The target was Immunity protein 10 from Micromonosporaceae, possibly a single domain of it: MPIEFVAHVTGVDDEDCLVAGIAERADGTGRALIFQAGQEPPDDQDVRLGLDTYCLVTENHGTAYGCVRELTIDGDRLHLEVSADALDDLGLTDTAIRVRLAVPPASIEVLRDHLGRILIYGRADARPAVLRL

The starting binder was a nanobody, numbered here sequentially rather than by an antibody scheme: EVQLVESGGGLVQPGRSLTLSCAASGFNVWLYIVGWYRQAPGKQRELVAAIELGVPEYADSVKGRFTISRDNAKNSIYLQMNSLRPEDTALYYCARSHPRRRLSDKTYWGQGTQVTVSS

Folding the sequences together gives this model.
């Protein structure tokens, strides 16, 4: 059963590193998806430790690296597919996540821009097979 | 520019309550680890409470007495301090850090607000 929610909050940041977030409620409760990547290429230690990709963080601190298989944004609808082996790490019950972005169109445009930069960070084989922003 | 501005400190009697506020600008508080640290005279700065996404964490010495909260719409962080004790006397700092320290090891600090618990 796909996970479905309405996001009333989005945010991005590219000062220190690349961050893009999608959250259900402004009070910090409910579902959240945070995508993170560095500004500089991964170093040798990152590669050795398997930290040479973007990561995804969920509302309960679940974290998985290089786990996005598909991400599409069509208008105000976002579809995310994560790899099955990331489910336990992310605390998710299904690989399919569907979000309605109940935020201004300008916020969706900013989100598209940051996600496009985040999801290609690091090891090429961790990039989503489908990325349509 | 990242800024954290604390307020709400003061002199209170033991057993009383106090609410600290931190107004953040230049970043979205919900995208980072945000929280409160304190430093008593002659001591190291220590974690009091932090919140990442919806999950708070507390120092053992304040569990059950202090509550951290976040208002994403006001981009602000709060610390509700109940049942205050003299050992809670300290300069309290609002702070921001990145949950992935390998991506950024930078911590941003406010200037602090003094809490004094005395008879």
């Amino acid at each position: 059963m796909p996970i479905e929610f309405v996001a009333h909050v989005t945010g991005v940041d590219d000062e220190d590193c690349l961050v893009a977030g999608i959250a259900e409620r402004a009070d910090g409760t409910g579902r959240a998806l945070i995508f993170q990547a560095g500004q500089e290429p991964p170093d040798d230690q990152d590669v050795r430790l398997g930290l040479d990709t973007y990561c995804l963080v969920t509302e309960n601190h679940g974290t998985a690296y290089g786990c996005v298989r598909e991400l599409t944004i069509d208008g105000d609808r976002l579809h995310l597919e994560v790899s099955a082996d990331a489910l336990d790490d992310l605390g998710l019950t299904d690989t399919a996540i569907r979000v309605r972005l109940a935020v201004p169109p300008a916020s969706i445009e900013v989100l598209r821009d940051h996600l496009g930069r985040i999801l290609i960070y690091g090891r090429a084989d961790a990039r989503p097979a489908v990325l349509r922003l | 520019e990242v800024q954290l501005v604390e307020s709400g400190g003061g002199l209170v009697q033991p057993g009383r309550s106090l609410t600290l506020s931190c107004a953040a600008s230049g970043f979205n508080v919900w995208l980072y680890i945000v929280g409160w640290y304190r430093q008593a005279p002659g001591k190291q700065r220590e974690l009091v409470a932090a919140i990442e996404l919806g999950v708070p964490e507390y120092a053992d010495s304040v569990k059950g007495r202090f509550t951290i909260s976040r208002d994403n719409a006001k981009n602000s962080i709060y610390l509700q301090m109940n049942s205050l004790r003299p050992e809670d006397t300290a300069l309290y700092y609002c702070a921001r850090s990145h949950p992935r320290r390998r991506l950024s090891d930078k911590t941003y600090w406010g200037q602090g607000t003094q809490v004094t618990v005395s008879s």

The site centred on the target's strands, where the binder's CDR1 loop covered a largely nonpolar patch around Val9, Val19 and Ile34. CDR2 met target Glu59 to His61, while CDR3 reached the target's acidic Asp16 and Asp46. Every structure and binding outcome here was computed, and none was measured.

The first candidate put valine in place of Trp30, threonine in place of Glu52 and arginine in place of Gly54. Trp30 had covered target Val9, Thr10, Gly21, Ile22, Ala23 and Ile34, Glu52 had contacted His61, and Gly54 had grazed Gly28. Predicted binding was greatly reduced. No reliable complex emerged, and the three effects could not be separated.

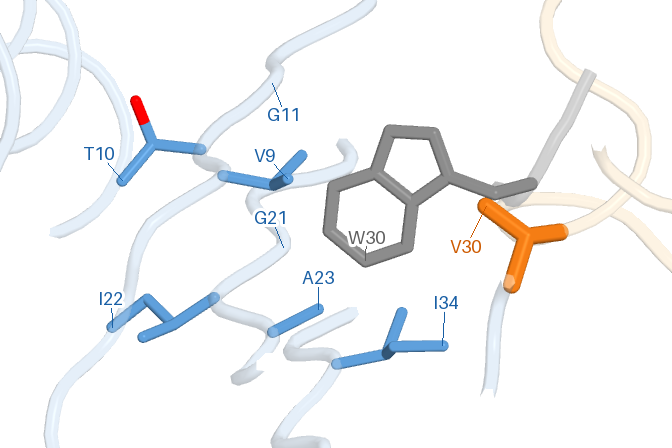
Valine (orange) in place of Trp30 (gray), with target residues including Val9, Gly21 and Ile34 in blue. Here and below, any dashes link polar atoms that lie close in one sampled model; some don't hold up in repeat predictions, and the text doesn't count them.

Next came leucine in place of both Phe27 and Tyr32, with arginine in place of His98. Phe27 had brushed target Asp13, Tyr32 had hydrogen-bonded to it, and His98 had rested against Cys17. This candidate scored far below the template, the best design so far. Its placement was too uncertain to show why.

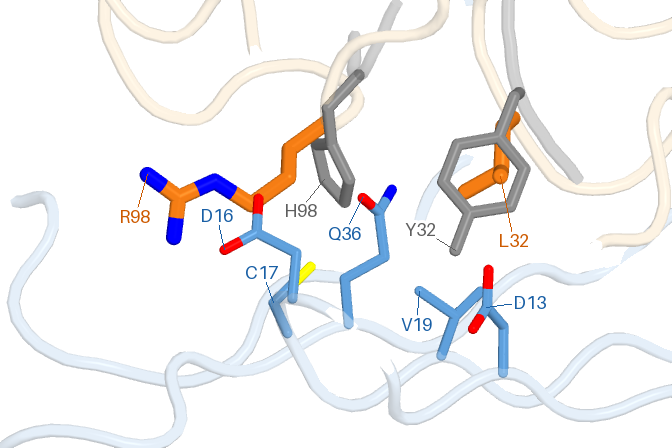
Arginine in place of His98 and leucine in place of Tyr32, near target Asp13 and Cys17.

Asparagine in place of Trp30, on its own, exchanged the ring covering the target's nonpolar patch for a small amide. The modelled interaction became much weaker, with no dependable pose. Target Gly21 and Ala23 offer little side-chain bulk, so a broad ring was probably needed to fill the space above them.

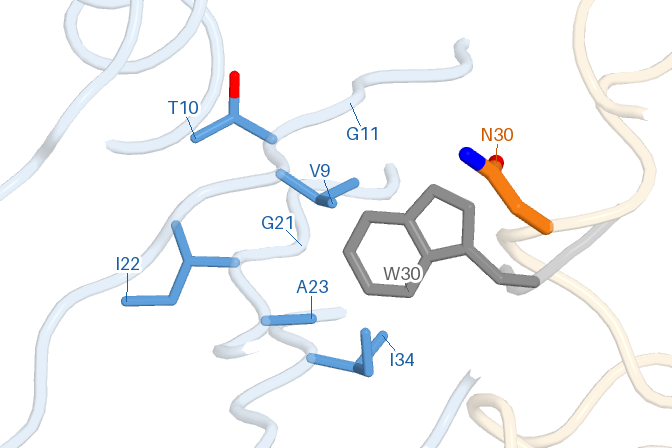
Asparagine in place of Trp30, beside target Gly21, Ala23 and Ile34.

Glutamine in place of Gly54 added a side chain where the binder had only skimmed target Gly28. Predicted binding improved greatly, and this became the template. Gln54 hydrogen-bonded to the backbones of target Gly28 and Gly30, and met Glu59 through packing and a backbone-to-backbone hydrogen bond. Bridging two target loops likely outweighed losing the bond between binder Glu52 and target His61.

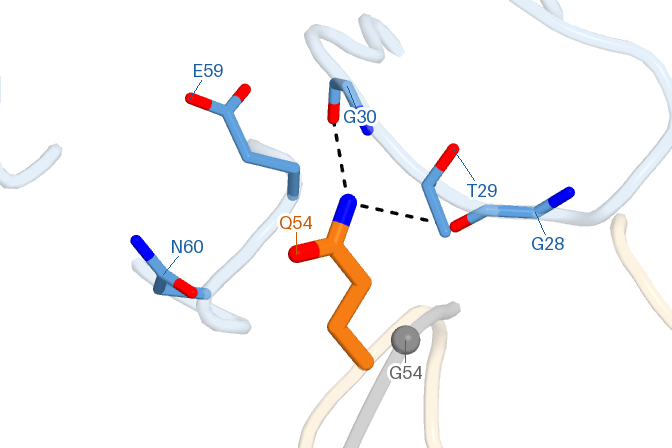
Glutamine in place of Gly54, among target Gly28, Gly30 and Glu59.

Another candidate carried proline in place of Leu31, lysine in place of Arg101 and histidine in place of Leu103. Leu31 had touched target Gly11, Val12 and Val19, Arg101 had made a backbone hydrogen bond with Tyr65, and Leu103 had lain against Gln36 and Ala37. It underperformed badly in silico and could not be placed reliably. Proline may have distorted CDR1, though that change was not isolated.

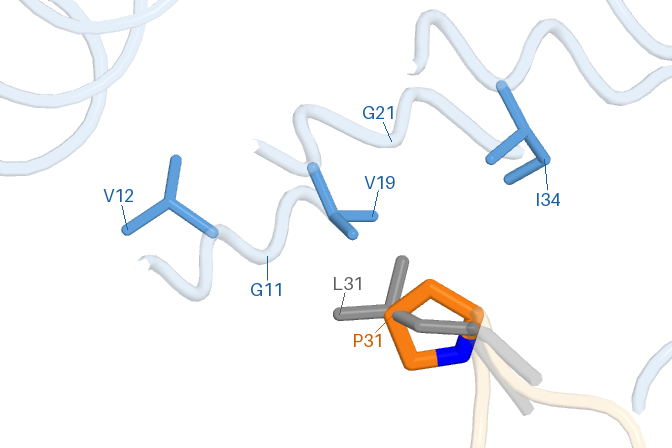
Proline in place of Leu31, near target Gly11, Val12 and Val19.

Valine in place of Arg100 altered a residue hydrogen-bonded to target Thr63. The change was predicted to diminish binding. Valine settled against target Cys55 and Tyr65, while binder Gln54 lost its contacts with target Glu59. The cost may have reflected how the surrounding loops sat more than valine's own chemistry.

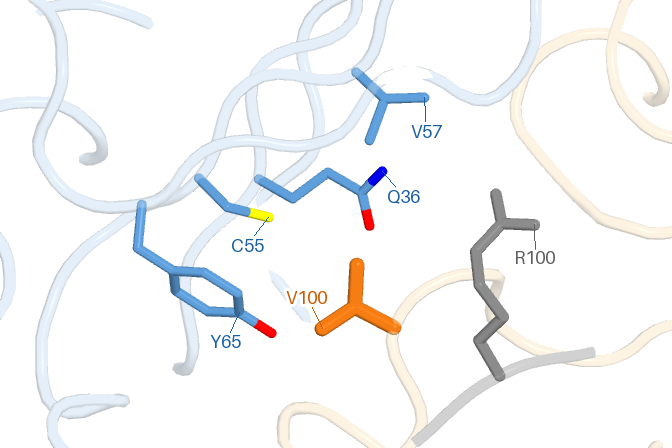
Valine in place of Arg100 near target Cys55 and Tyr65, with the old binder overlaid on the new pose.

Tyrosine in place of Glu52, asparagine in place of Arg100 and methionine in place of Arg101 came together. The old residues had contacted target His61, Thr63 and Tyr65, respectively. Predicted binding was essentially unchanged, so the template stayed. Met101 found no steady partner and Gln54 again left target Glu59, but hydrogen bonds from Tyr52 to target His61 and Asn100 to target Tyr65 perhaps compensated.

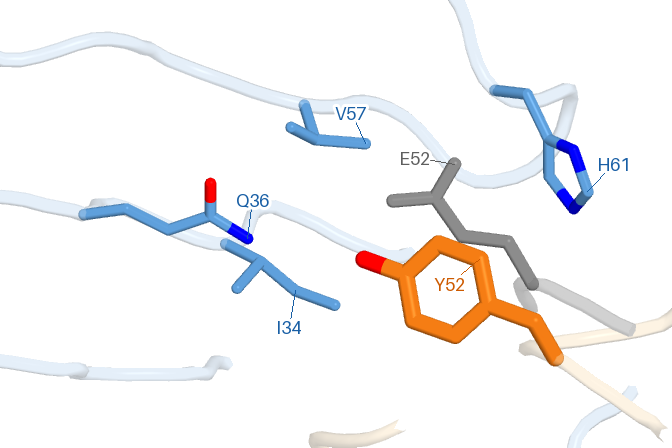
Tyrosine in place of Glu52, beside target Val57 and His61.

The following candidate had valine in place of Leu31, serine in place of Glu52 and threonine in place of Arg101. These positions had met the target's Val12 patch, His61 and Tyr65. It scored well below the template, a large drop that left no trustworthy pose. Both candidates replacing Leu31 had now fared this way, suggesting, without proving, that leucine's nonpolar reach mattered.

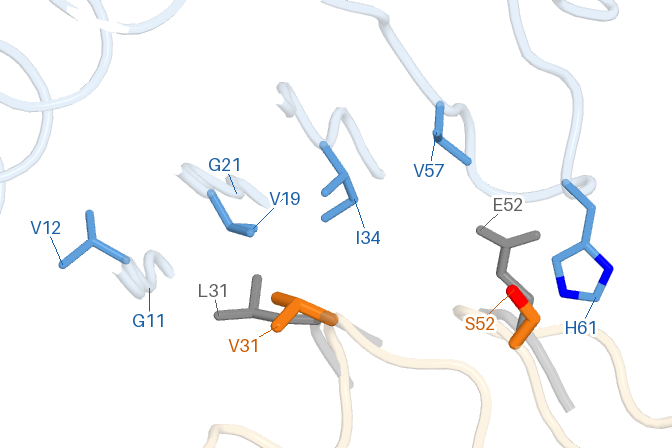
Valine in place of Leu31 and serine in place of Glu52, near target Val12, Val19 and His61.

Phenylalanine in place of both Leu53 and Tyr108 was combined with asparagine in place of Arg101. Leu53 had touched target Ala32, Ile34 and Glu59, while Tyr108 and Arg101 had hydrogen-bonded to Asp16 and Tyr65. The modelled interaction got weaker. Phe53 kept leucine's partners, but both hydrogen bonds vanished, as did those of binder Gln54. The bulkier ring at 53 may have displaced its neighbour.

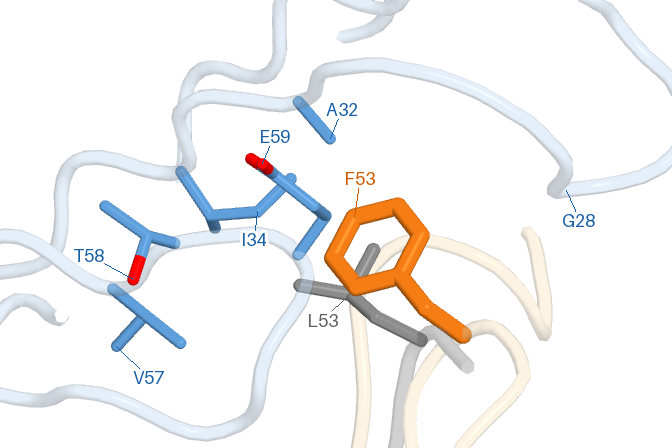
Phenylalanine in place of Leu53, near target Ala32, Ile34 and Glu59.

CDR3 then received asparagine in place of His98, leucine in place of Pro99 and proline in place of Leu103. Of these, only Leu103 had held steady contacts in the template, with target Gln36 and Ala37. The candidate strongly outperformed the template in silico and replaced it. Asn98 hydrogen-bonded to target Asp16, Leu99 lay against Ile34 and Val57 with a backbone hydrogen bond to Gln36, and Pro103 touched Leu49. Because proline restricts the backbone, moving it plausibly reshaped the loop, although the credit belonged to the set.

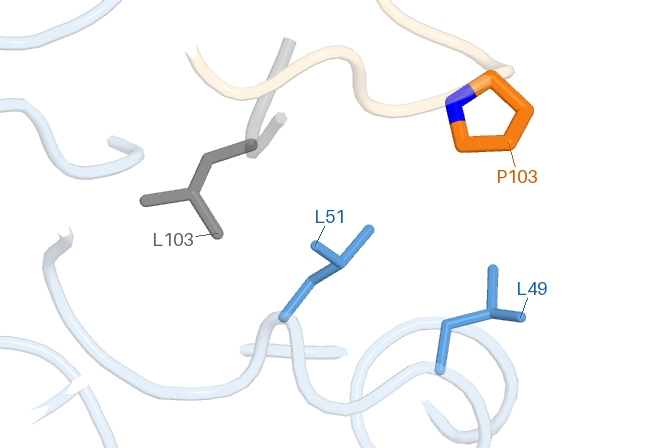
Proline in place of Leu103 near target Leu49 and Leu51, with the old binder overlaid on the new pose.

Onto this template went phenylalanine in place of Tyr32, alanine in place of Glu52 and valine in place of Arg100. Tyr32 had hydrogen-bonded to target Asp13, Glu52 to His61, and Arg100 to Gln36 and Tyr65. Predicted binding improved, and all three were carried forward. Phe32 leaned on target Asp13 and Val19, Ala52 on His61, and Val100 on Cys55, Thr63 and Tyr65, while binder Arg96 gained a salt bridge to target Asp13. Valine at 100 had been unfavourable earlier, so either the altered CDR3 suited it or its companions covered its cost.

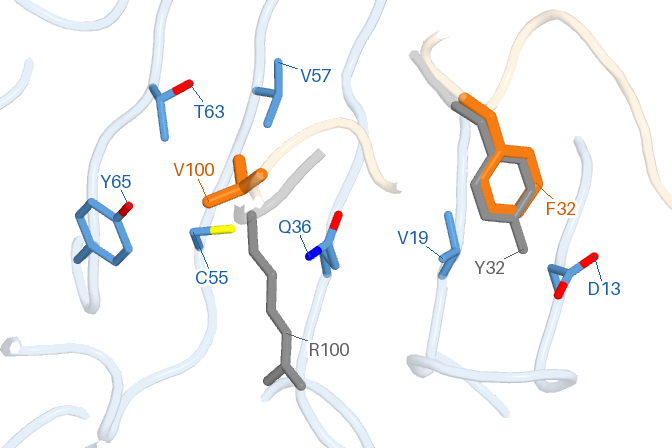
Valine in place of Arg100 and phenylalanine in place of Tyr32, with target Asp13, Val19, Cys55 and Tyr65.

Leucine in place of Arg102 changed a residue that had formed a salt bridge with target Asp46 and contacted Leu51 and Tyr121. It scored about level with the template and was not kept. Leucine nestled against target Cys17, Gln36 and Ala37, apparently trading polar contacts for comparable packing.

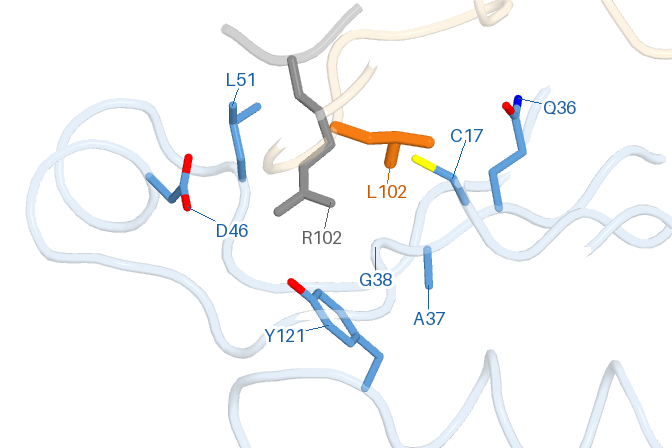
Leucine in place of Arg102, among target Cys17, Ala37 and Asp46.

Histidine in place of both Ile33 and Ala52 arrived with methionine in place of Asn98. Ile33 had grazed target His61, Ala52 had rested on it, and Asn98 had hydrogen-bonded to Asp16. Predicted binding was reduced. His33 made no lasting contact, His52 hydrogen-bonded to target His61, and Met98 touched Cys17 and Gln36. Losing asparagine's bond may have contributed, but the contacts gave no clear explanation.

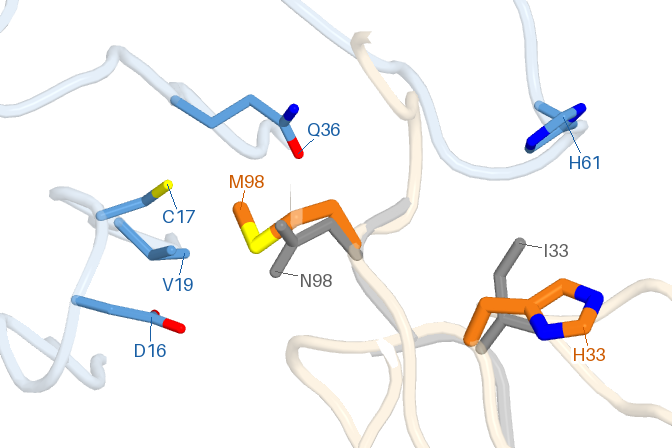
Methionine in place of Asn98 and histidine in place of Ile33, near target Asp16, Cys17 and His61.

Tryptophan in place of Arg102 again replaced the partner of target Asp46. The modelled interaction held roughly steady, and the template was retained. The ring spread over target Cys17, Gln36, Ala37, Leu51 and Tyr121, further suggesting that packing could stand in for the salt bridge.

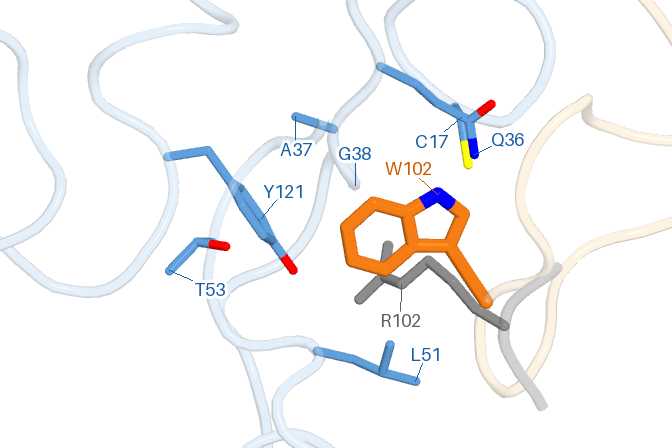
Tryptophan in place of Arg102, among target Cys17, Leu51 and Tyr121.

Valine in place of Leu53 shortened a side chain lying against target Ile34 and Glu59. Predicted binding hardly moved, and leucine stayed. Valine reached both partners, so a smaller aliphatic group seemed sufficient.

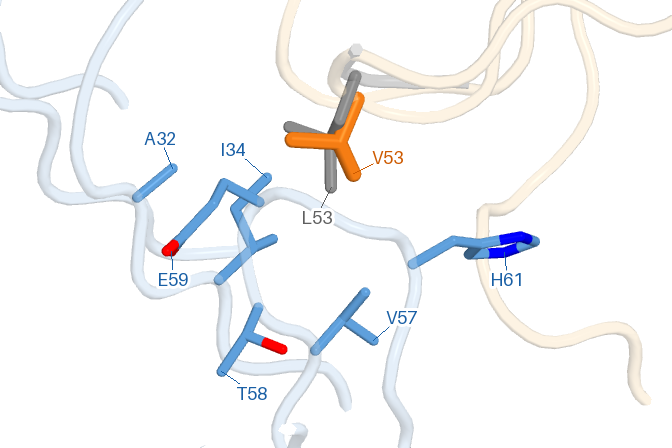
Valine in place of Leu53, beside target Ile34 and Glu59.

With asparagine in place of Lys106, the change fell on a residue making a backbone hydrogen bond to target Asp16. The candidate performed much like the template in silico and was not adopted. The bond persisted, presumably because it did not depend on the binder's side chain.

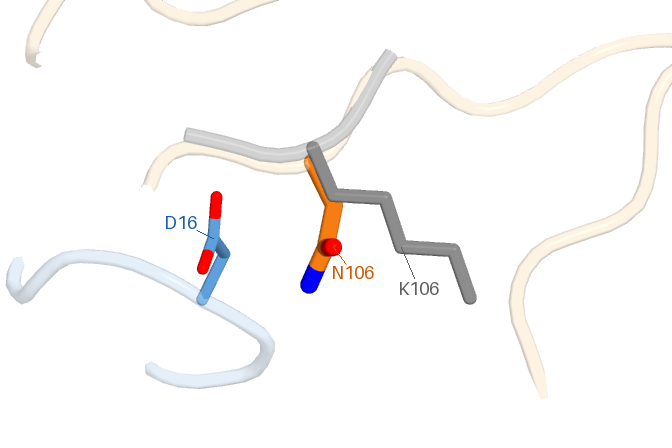
Asparagine in place of Lys106, beside target Asp16.

A further candidate combined asparagine in place of Trp30, tyrosine in place of Gln54 and valine in place of Asp105. Trp30 had covered the nonpolar patch, Gln54 had bridged two target loops, and Asp105 had sat near the like-charged target Asp16. Together they were predicted to diminish binding sharply. Asn30 only brushed target Val9, Tyr54 kept a hydrogen bond to Gly30 but not Gly28 or Glu59, and Val105 scarcely reached the target. Given the earlier result for Asn30 alone, losing tryptophan probably outweighed any relief of repulsion.

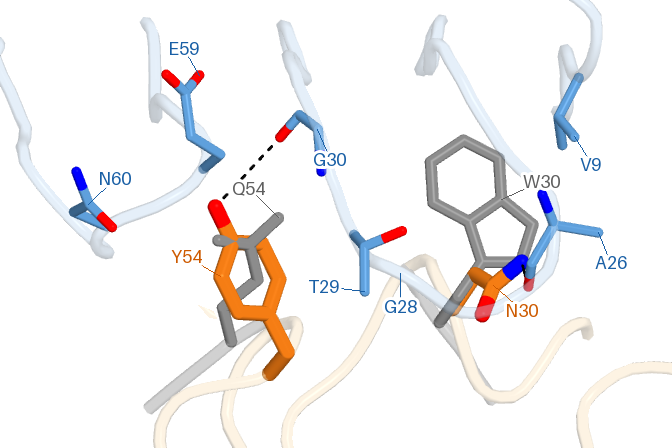
Tyrosine in place of Gln54 and asparagine in place of Trp30, with target Val9, Gly28, Gly30 and Glu59.

The best design overall carried Phe32, Ala52, Gln54, Asn98, Leu99, Val100 and Pro103, and scored far above the start with a confidently predicted interface: EVQLVESGGGLVQPGRSLTLSCAASGFNVWLFIVGWYRQAPGKQRELVAAIALQVPEYADSVKGRFTISRDNAKNSIYLQMNSLRPEDTALYYCARSNLVRRPSDKTYWGQGTQVTVSS

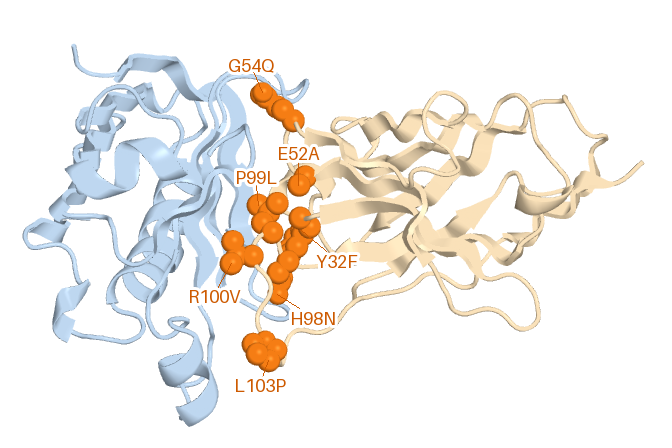
The final complex, with the target pale blue, the binder pale orange and side chains differing from the start as orange spheres.

The predictions favoured a binder that covered the target's nonpolar strands with tryptophan at 30 and, less certainly, leucine at 31, while glutamine at 54 bonded to the target's loop backbones. In CDR3 they favoured polar Asn98, nonpolar Leu99 and rigid Pro103 as a group, then nonpolar Val100 together with Phe32 and Ala52 in the other loops. Binder position 53 accepted leucine or valine, 102 accepted arginine or sizeable nonpolar groups, and 106 accepted lysine or asparagine. The clearest thing to avoid was a small side chain at 30. Combined changes also cautioned against replacing Leu31, enlarging Leu53 or giving up the hydrogen bonds of Gln54.